# A minibinder against an arginine-rich peptidase surface

A histidine sits in a surface loop of the target, with a tryptophan beside it and arginines all around. The target is a peptidase C39 domain-containing protein from Paraburkholderia, and the sequence used here may be just one of its domains. The binder is a helical miniprotein of 93 residues. All structures here are computed, and every change in binding is a prediction rather than a measurement.

Target sequence: MQHVRQINANDCGIAVAAMLTGRAYRTTMRAAGFTPHREEGLYVSEMIALLSGLTGREWKEWKTVAAGRLTLRETAFPDGVAVVIGRRTGVPFGHWIAIRKGMAYDPELRAPLPMDDYPRGHWRVLRVVICGGP

Starting binder: SSLFDLIRFIVAEDIAEDEKDIKNAWKYAVYRYGLDVTFEEFKKINNLLAKNEKKVVKFLEKKFGKKWSGKLPKEIFDNLTDEDAKELYEIIR

Folding the sequences together gives this model.
Amino acid sequence: MQHVRQINANDCGIAVAAMLTGRAYRTTMRAAGFTPHREEGLYVSEMIALLSGLTGREWKEWKTVAAGRLTLRETAFPDGVAVVIGRRTGVPFGHWIAIRKGMAYDPELRAPLPMDDYPRGHWRVLRVVICGGP
Amino acid sequence: SSLFDLIRFIVAEDIAEDEKDIKNAWKYAVYRYGLDVTFEEFKKINNLLAKNEKKVVKFLEKKFGKKWSGKLPKEIFDNLTDEDAKELYEIIR
Repeated sequence: MQHVRQINANDCGIAVAAMLTGRAYRTTMRAAGFTPHREEGLYVSEMIALLSGLTGREWKEWKTVAAGRLTLRETAFPDGVAVVIGRRTGVPFGHWIAIRKGMAYDPELRAPLPMDDYPRGHWRVLRVVICGGP
Repeated sequence: SSLFDLIRFIVAEDIAEDEKDIKNAWKYAVYRYGLDVTFEEFKKINNLLAKNEKKVVKFLEKKFGKKWSGKLPKEIFDNLTDEDAKELYEIIR
């Protein structure tokens, strides 16, 4: 999976969707109806719709994870997920990352890192979006 | 100063709880942000911030609003002044 950095402070979700779908950043932003001046990040419902529309597959929220209870490093994910992580000291506000094959793809960082070396492994898992399968 | 940058970094990247997470945060501070701090110095300040967490969070809410934690680490780091870092240090010392 090719790493994609976010361009603006609030478009981490667009970068995550681009990484998970292999689509260009601009194409992804257009498909989401997301403008560069939007103050809020993607909502979970918008991420689900965006990923489902771009892939032609059903994406859904993974309800197995209780909001804020587990750290990112403690959580076992299905392969290829979009995750909202948040600071323990400031939940429920969060940041989108992608996880695939044990790697954390954080749009703010310049490159993916193994989960064991990821500096935000102590951040809490708030929401998870998964591909629902066949 | 190195101390003030350390305080800014830990506040921006959230306080770590276990030693593995403290070490990962320290490595990132040194190798990516270029901070000149030892692991022991980093751990000491992290733990002082943890001990005073409620006051630290109250400060961040006053500075950035109640939705402060929705801001990226770089946004928080870049917008904490030396005066802010000094005030945070006075809270935790």

That histidine is the target's H122. Another target loop, running from R87 through F93, forms much of the rest of the site. Each variant edits the incumbent, the best binder so far, and is compared with it.

## The binder's loops and helix 2

What do K67→E and K71→R do together? The pair is computed to be neutral, and the starting binder remains the incumbent. Both positions lie in the binder's loop before helix 4. Glutamate at 67 rests against the target's F93 as lysine does, and arginine at 71 keeps the backbone hydrogen bond to the target's R87. Neither contact needs a particular charge, which may explain the tolerance.

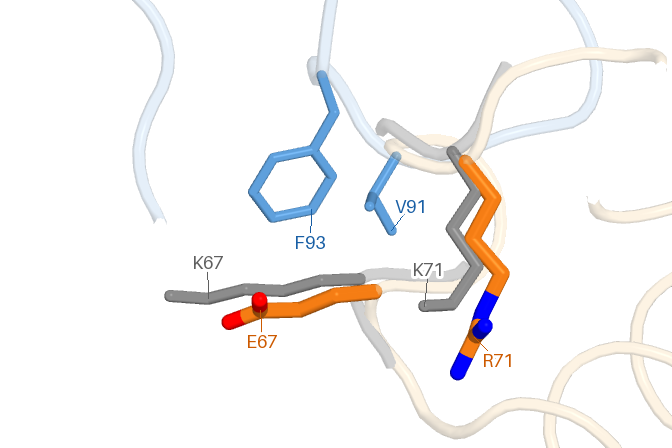
K67→E and K71→R near the target's V91 and F93, with old side chains in gray, new ones in orange and target residues in blue. Throughout, dashed lines are the polar contacts of just the one model drawn; only those that persist from model to model count as bonds in the text.

How does D21→L fare in helix 2? It is computed to be strongly unfavorable and is dropped. The aspartate forms a salt bridge with the target's R73 and lies against its H122. Leucine cannot pair with arginine and only grazes the histidine, and the binder's D18 loses its own bridge to R73. An acid at 21 probably secures this part of the interface.

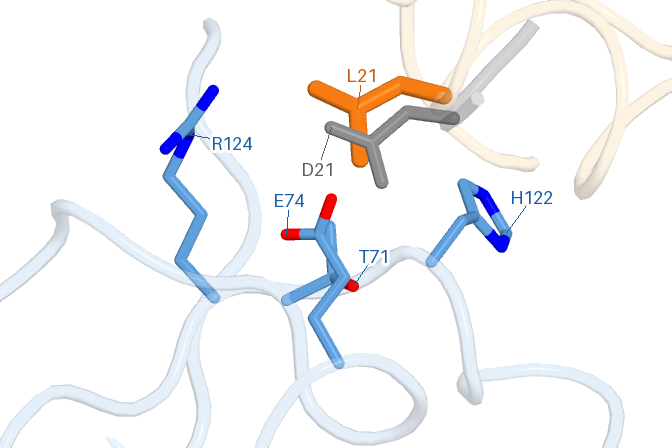
D21→L near the target's T71, E74, H122 and R124, with the old binder laid onto the new pose.

What about D14→R, just after helix 1? This edit is computed to be highly unfavorable, and the incumbent stays. The binder's D14 nestles against the target's R87, T89 and W123, hydrogen bonding to T89 and to the backbone of R88, while its own backbone bonds to H122. With arginine there, the binder cannot be placed with confidence. A long, positive side chain is probably a poor match for a spot already flanked by arginines.

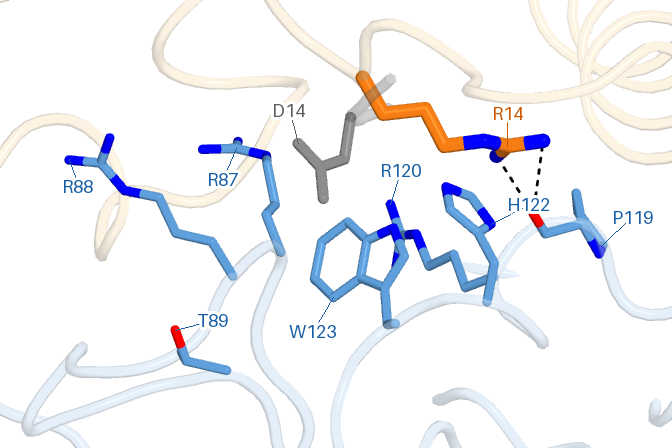
D14→R among the target's R87, R88, T89, H122 and W123.

And S69→L, in the loop before helix 4? The result is computed to be very unfavorable, so serine is kept. The binder's S69 makes a backbone hydrogen bond to the target's R87 and sits against its G90. The leucine variant yields no reliable model of the complex. Glycine lets a partner come very close, so there may be room here for only a small side chain.

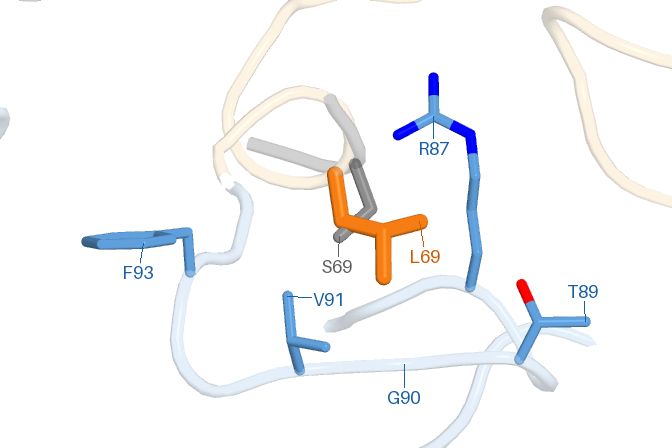
S69→L beside the target's R87, T89, G90, V91 and F93.

## The loop between helices 1 and 2

What follows from I15→M with E17→D? Together they are computed to be favorable, and this variant becomes the incumbent. Isoleucine at 15 leans on the target's T89, whereas methionine only brushes its R88, T89 and H122. The shorter acid at 17 keeps a salt bridge to the target's R88 but loses the packing there and the bridge to R124. The binder's D14 also slips off the target's W123. These thinner contacts do not explain the gain, and this variant alone cannot assign it to either edit.

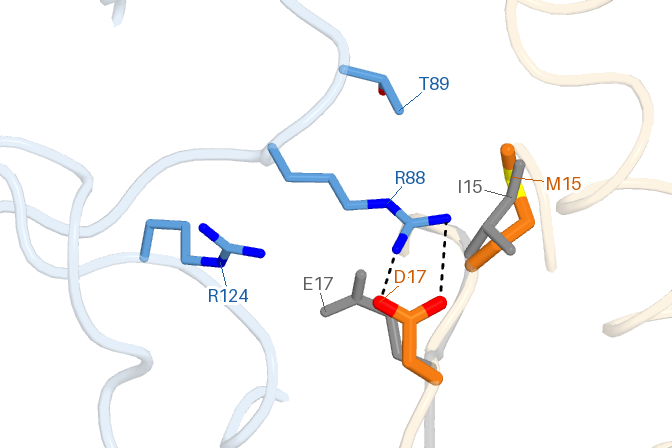
I15→M and E17→D near the target's R88, T89 and R124.

What does D14→E change? Its effect is computed to be neutral, and aspartate stays. Glutamate gains a salt bridge to the target's R87, packs more widely and keeps the bonds to R88 and H122, but gives up the hydrogen bond to T89. The binder's W68 and S69 also lose contacts with that target loop. The longer acid seems to fit, with gains and losses roughly canceling.

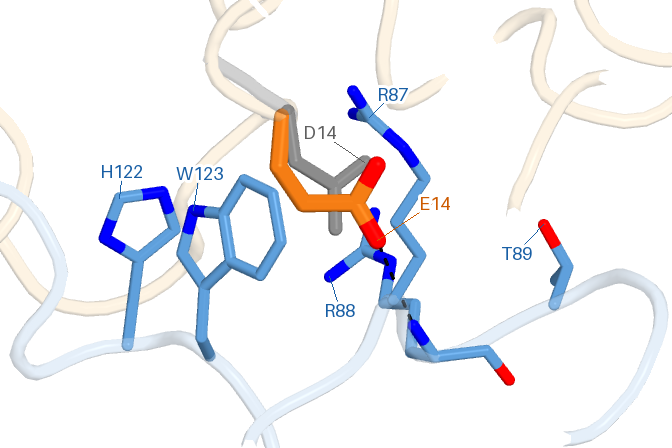
D14→E among the target's R87, R88, T89, H122 and W123.

How does M15→Y compare? It is computed to make little difference, so methionine remains. Tyrosine hydrogen bonds to the target's R88 and lies across R88 and T89, much more closely than methionine. Elsewhere the binder's V57, L72 and P73 lose contact with the target's T89, H95 and R120, respectively. A richer local fit may be offset by loosening farther away.

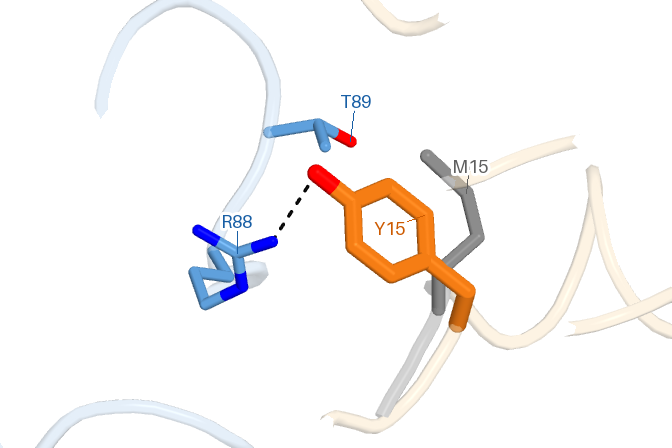
M15→Y beside the target's R88 and T89.

What comes of D18→I together with I76→L? The combination is computed to be strongly unfavorable and is set aside. Isoleucine at 18 loses the salt bridge to the target's R73 and finds no lasting partner. The binder's D17 also loses its bridge to the target's R88, and its K20 no longer rests on the target's R73 and D116. Position 76, in helix 4, hardly reaches the target's R87 with either side chain. Removing the acid is the likelier cause, though the edits are not separated.

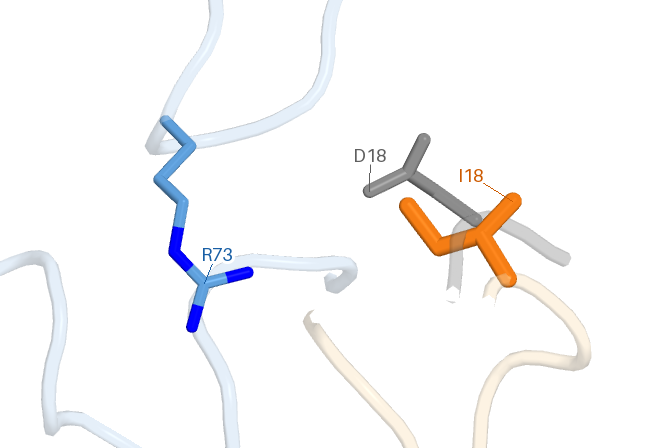
D18→I near the target's R73.

## Along the target's two main loops

What happens with A25→F in helix 2? Phenylalanine is computed to be unfavorable, and the incumbent is unchanged. Alanine just reaches the target's P119, while the ring settles against its H122. Some contacts appear elsewhere, but the binder's V57 and K67 leave the target's T89 and F93, and its S69 loses the backbone bond to the target's R87. The rigid ring may reach the histidine only by shifting the rest of the binder.

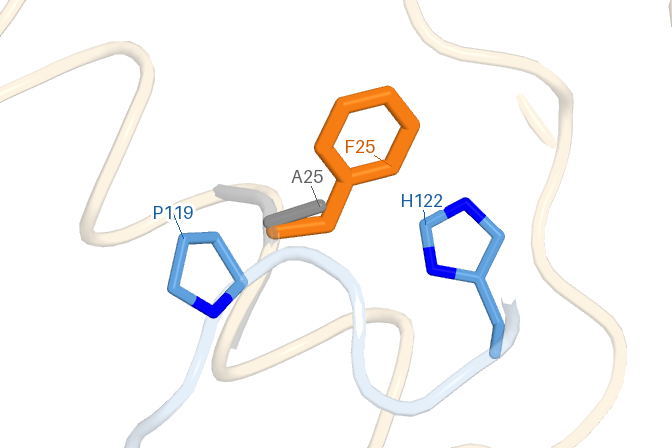
A25→F near the target's P119 and H122.

What does K67→L do on its own? The edit is computed to be neutral and is not carried forward. Leucine touches the target's V91 as well as F93, a reasonable match for two nonpolar side chains. The binder also gains contacts with the target's R88, while its W68 leaves the target's G90. With lysine, glutamate and leucine all tolerated, position 67 appears undemanding.

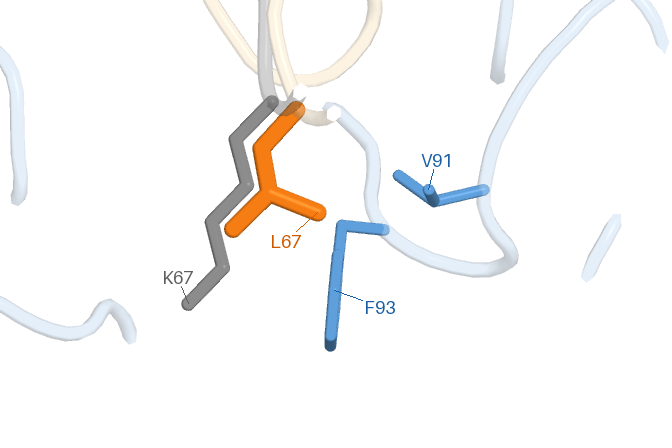
K67→L beside the target's V91 and F93.

What about D17→E, which restores the starting residue? It is computed to be favorable and gives a new incumbent. Aspartate bridges only to the target's R88, whereas glutamate also lies along that arginine and reaches R124. The binder's K20 and P73 regain contacts with the target's D116 and E108. The extra methylene plausibly gives the acid a better reach. This design differs from the start only by I15→M, which points to methionine as the source of the earlier gain.

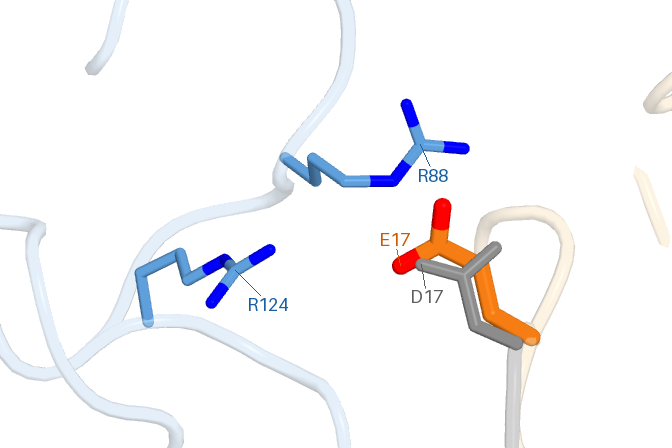
D17→E with the target's R88 and R124.

How do D14→Q and K71→Q fare as a pair? They are computed to be highly unfavorable, and neither is kept. Glutamine at 14 retains the bonds to the target's R88 and H122 but loses those to T89, and it has no charge to offer the surrounding arginines. Glutamine at 71 loses the backbone bond to the target's R87. Since the similarly sized glutamate is tolerated at 14, the missing charge is a plausible cause, but the edit at 71 may share the blame.

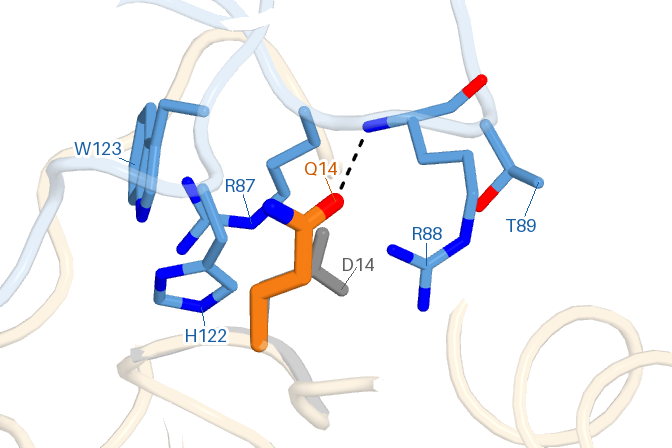
D14→Q among the target's R87, R88, T89, H122 and W123.

What is the effect of V57→A with P73→W? This variant is computed to be unfavorable, so the incumbent holds. Alanine in helix 3 nearly loses the contact that valine has with the target's T89. The binder's P73, in helix 4, fits against the target's E108, R120 and W123, whereas tryptophan makes only a backbone hydrogen bond to E108. Both edits give up close packing, and either could account for the decline.

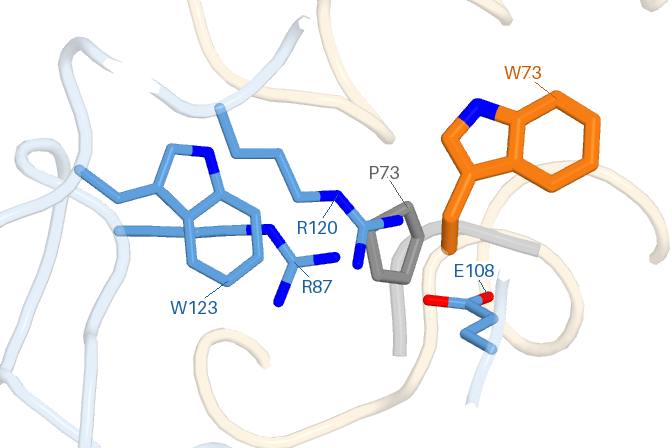
P73→W near the target's R87, E108, R120 and W123.

And Y28→W combined with S69→F? The outcome is computed to be very unfavorable, and both edits are discarded. The binder's Y28, in helix 2, covers the target's L109 and P119, while its S69 sits against the target's G90 and bonds to R87 and V91. With both enlarged, no trustworthy arrangement of the complex emerges. Crowding at 69 would agree with the leucine result, so little can be concluded about tryptophan at 28.

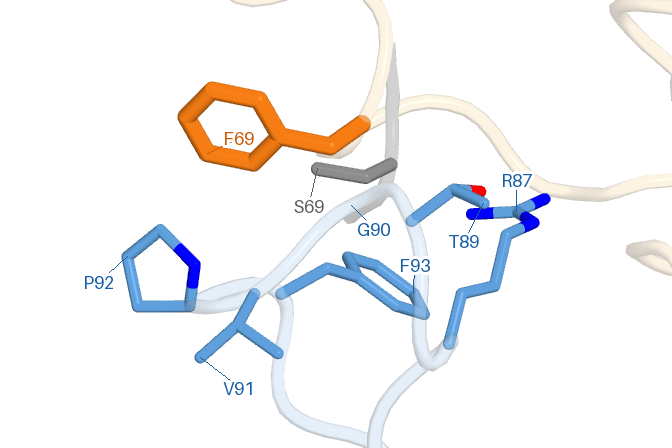
S69→F beside the target's R87, T89, G90, V91 and F93.

## Helix 2 and the acids facing the target

How does A25→M turn out? Methionine is computed to be favorable, and the variant takes over as incumbent. Where alanine only skims the target's P119, methionine rests on its H122. Phenylalanine reaches the same histidine, but methionine does so without costing the contacts at the binder's V57, K67 and S69, perhaps because it can bend to fit. The binder's E17 loses its bridge to the target's R124, so that bridge appears dispensable.

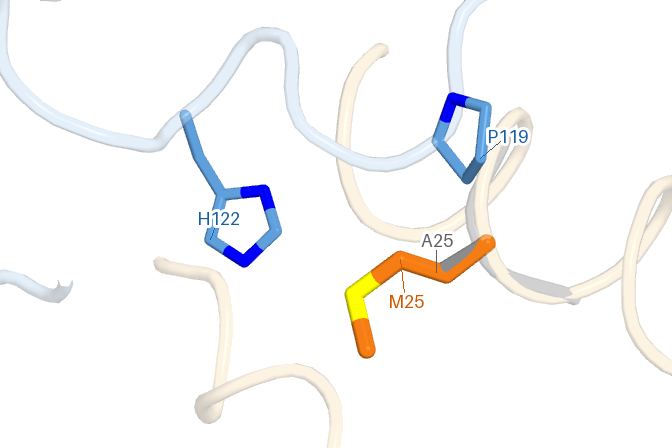
A25→M near the target's P119 and H122.

What does D21→E bring? It is computed to be neutral, leaving aspartate in place. Glutamate keeps the salt bridge to the target's R73 and the contact with H122, and adds G121. The binder's D18 and K20, however, lose their contacts with that arginine. Set beside the leucine variant, this suggests that charge matters more than length at 21.

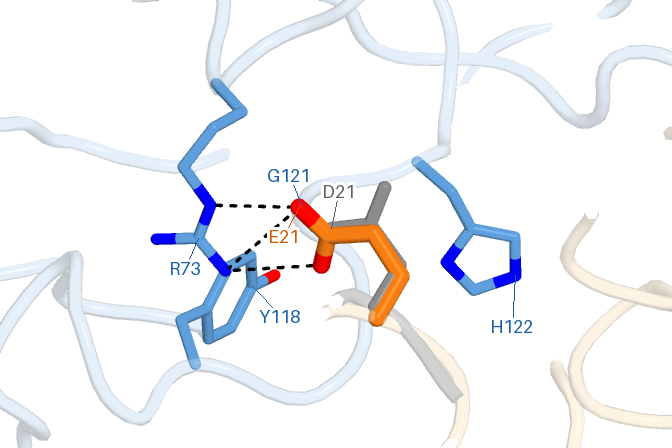
D21→E near the target's R73, Y118, G121 and H122.

What about R32→Q, farther along helix 2? The change is computed to have no appreciable effect and is not adopted. The binder's R32 lies close to the target's R5 and R110, all positively charged. Glutamine removes that mismatch and makes only glancing contact with R110. The repulsion may be weak to begin with, perhaps because water screens it.

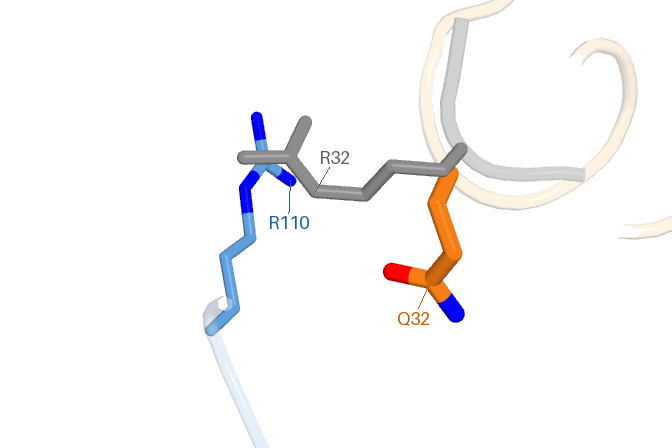
R32→Q near the target's R110.

How do M15→L and E53→Y fare together? The pair is computed to be unfavorable and is left out. In the incumbent, M15 makes a backbone hydrogen bond to the target's R88, which leucine loses. The binder's E53, in helix 3, bridges to the same arginine and touches the target's T89, whereas tyrosine merely lies against R88. The binder's D14 and V57 also lose contacts with T89. The hold on this target loop seems to loosen, though neither edit is isolated.

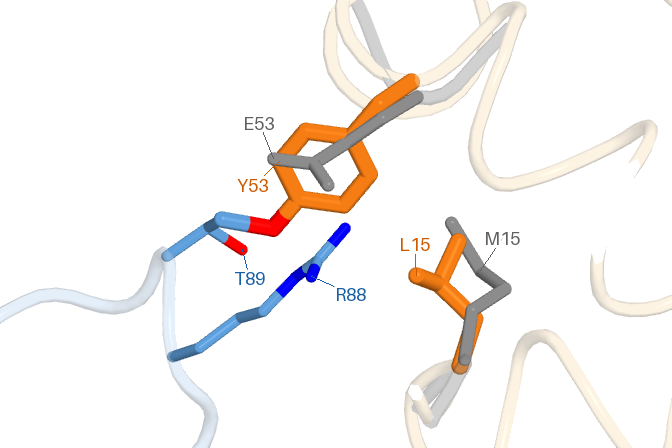
E53→Y and M15→L beside the target's R88 and T89.

## The whole interface

The best design is the starting binder with I15→M and A25→M. It is computed to be much more favorable than the start, and its interface is predicted with confidence.

Final binder: SSLFDLIRFIVAEDMAEDEKDIKNMWKYAVYRYGLDVTFEEFKKINNLLAKNEKKVVKFLEKKFGKKWSGKLPKEIFDNLTDEDAKELYEIIR

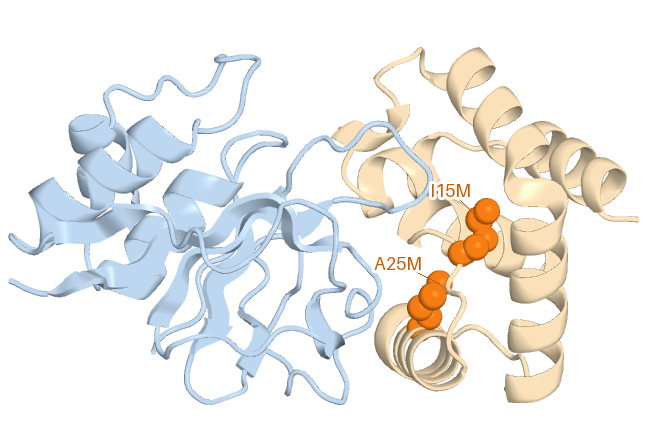
The final complex, with the target in pale blue, the binder in pale orange and the side chains that differ from the start as orange spheres.

The predictions favor a binder that meets the target's arginines with acids. Either aspartate or glutamate suits binder position 14, by the target's R87 and T89, and position 21, opposite its R73. At 17, glutamate is preferred over aspartate for engaging the target's R88. The binder's D18 and E53 also pair with these arginines and look worth keeping, though the evidence comes from paired edits.

Methionine is favored at binder position 25, against the target's H122, and at 15, beside its R88, where tyrosine does about as well. A small serine suits 69, against the target's G90. The binder's V57 and P73 supply close packing that is probably useful, while positions 32 and 67 accept the substitutions tried.

The predictions weigh against a positive charge at binder position 14, a nonpolar replacement for the acid at 21, a bulky side chain at 69 and phenylalanine at 25. A new local contact seems to help only when the binder keeps its hold on the target's loop from R87 through F93.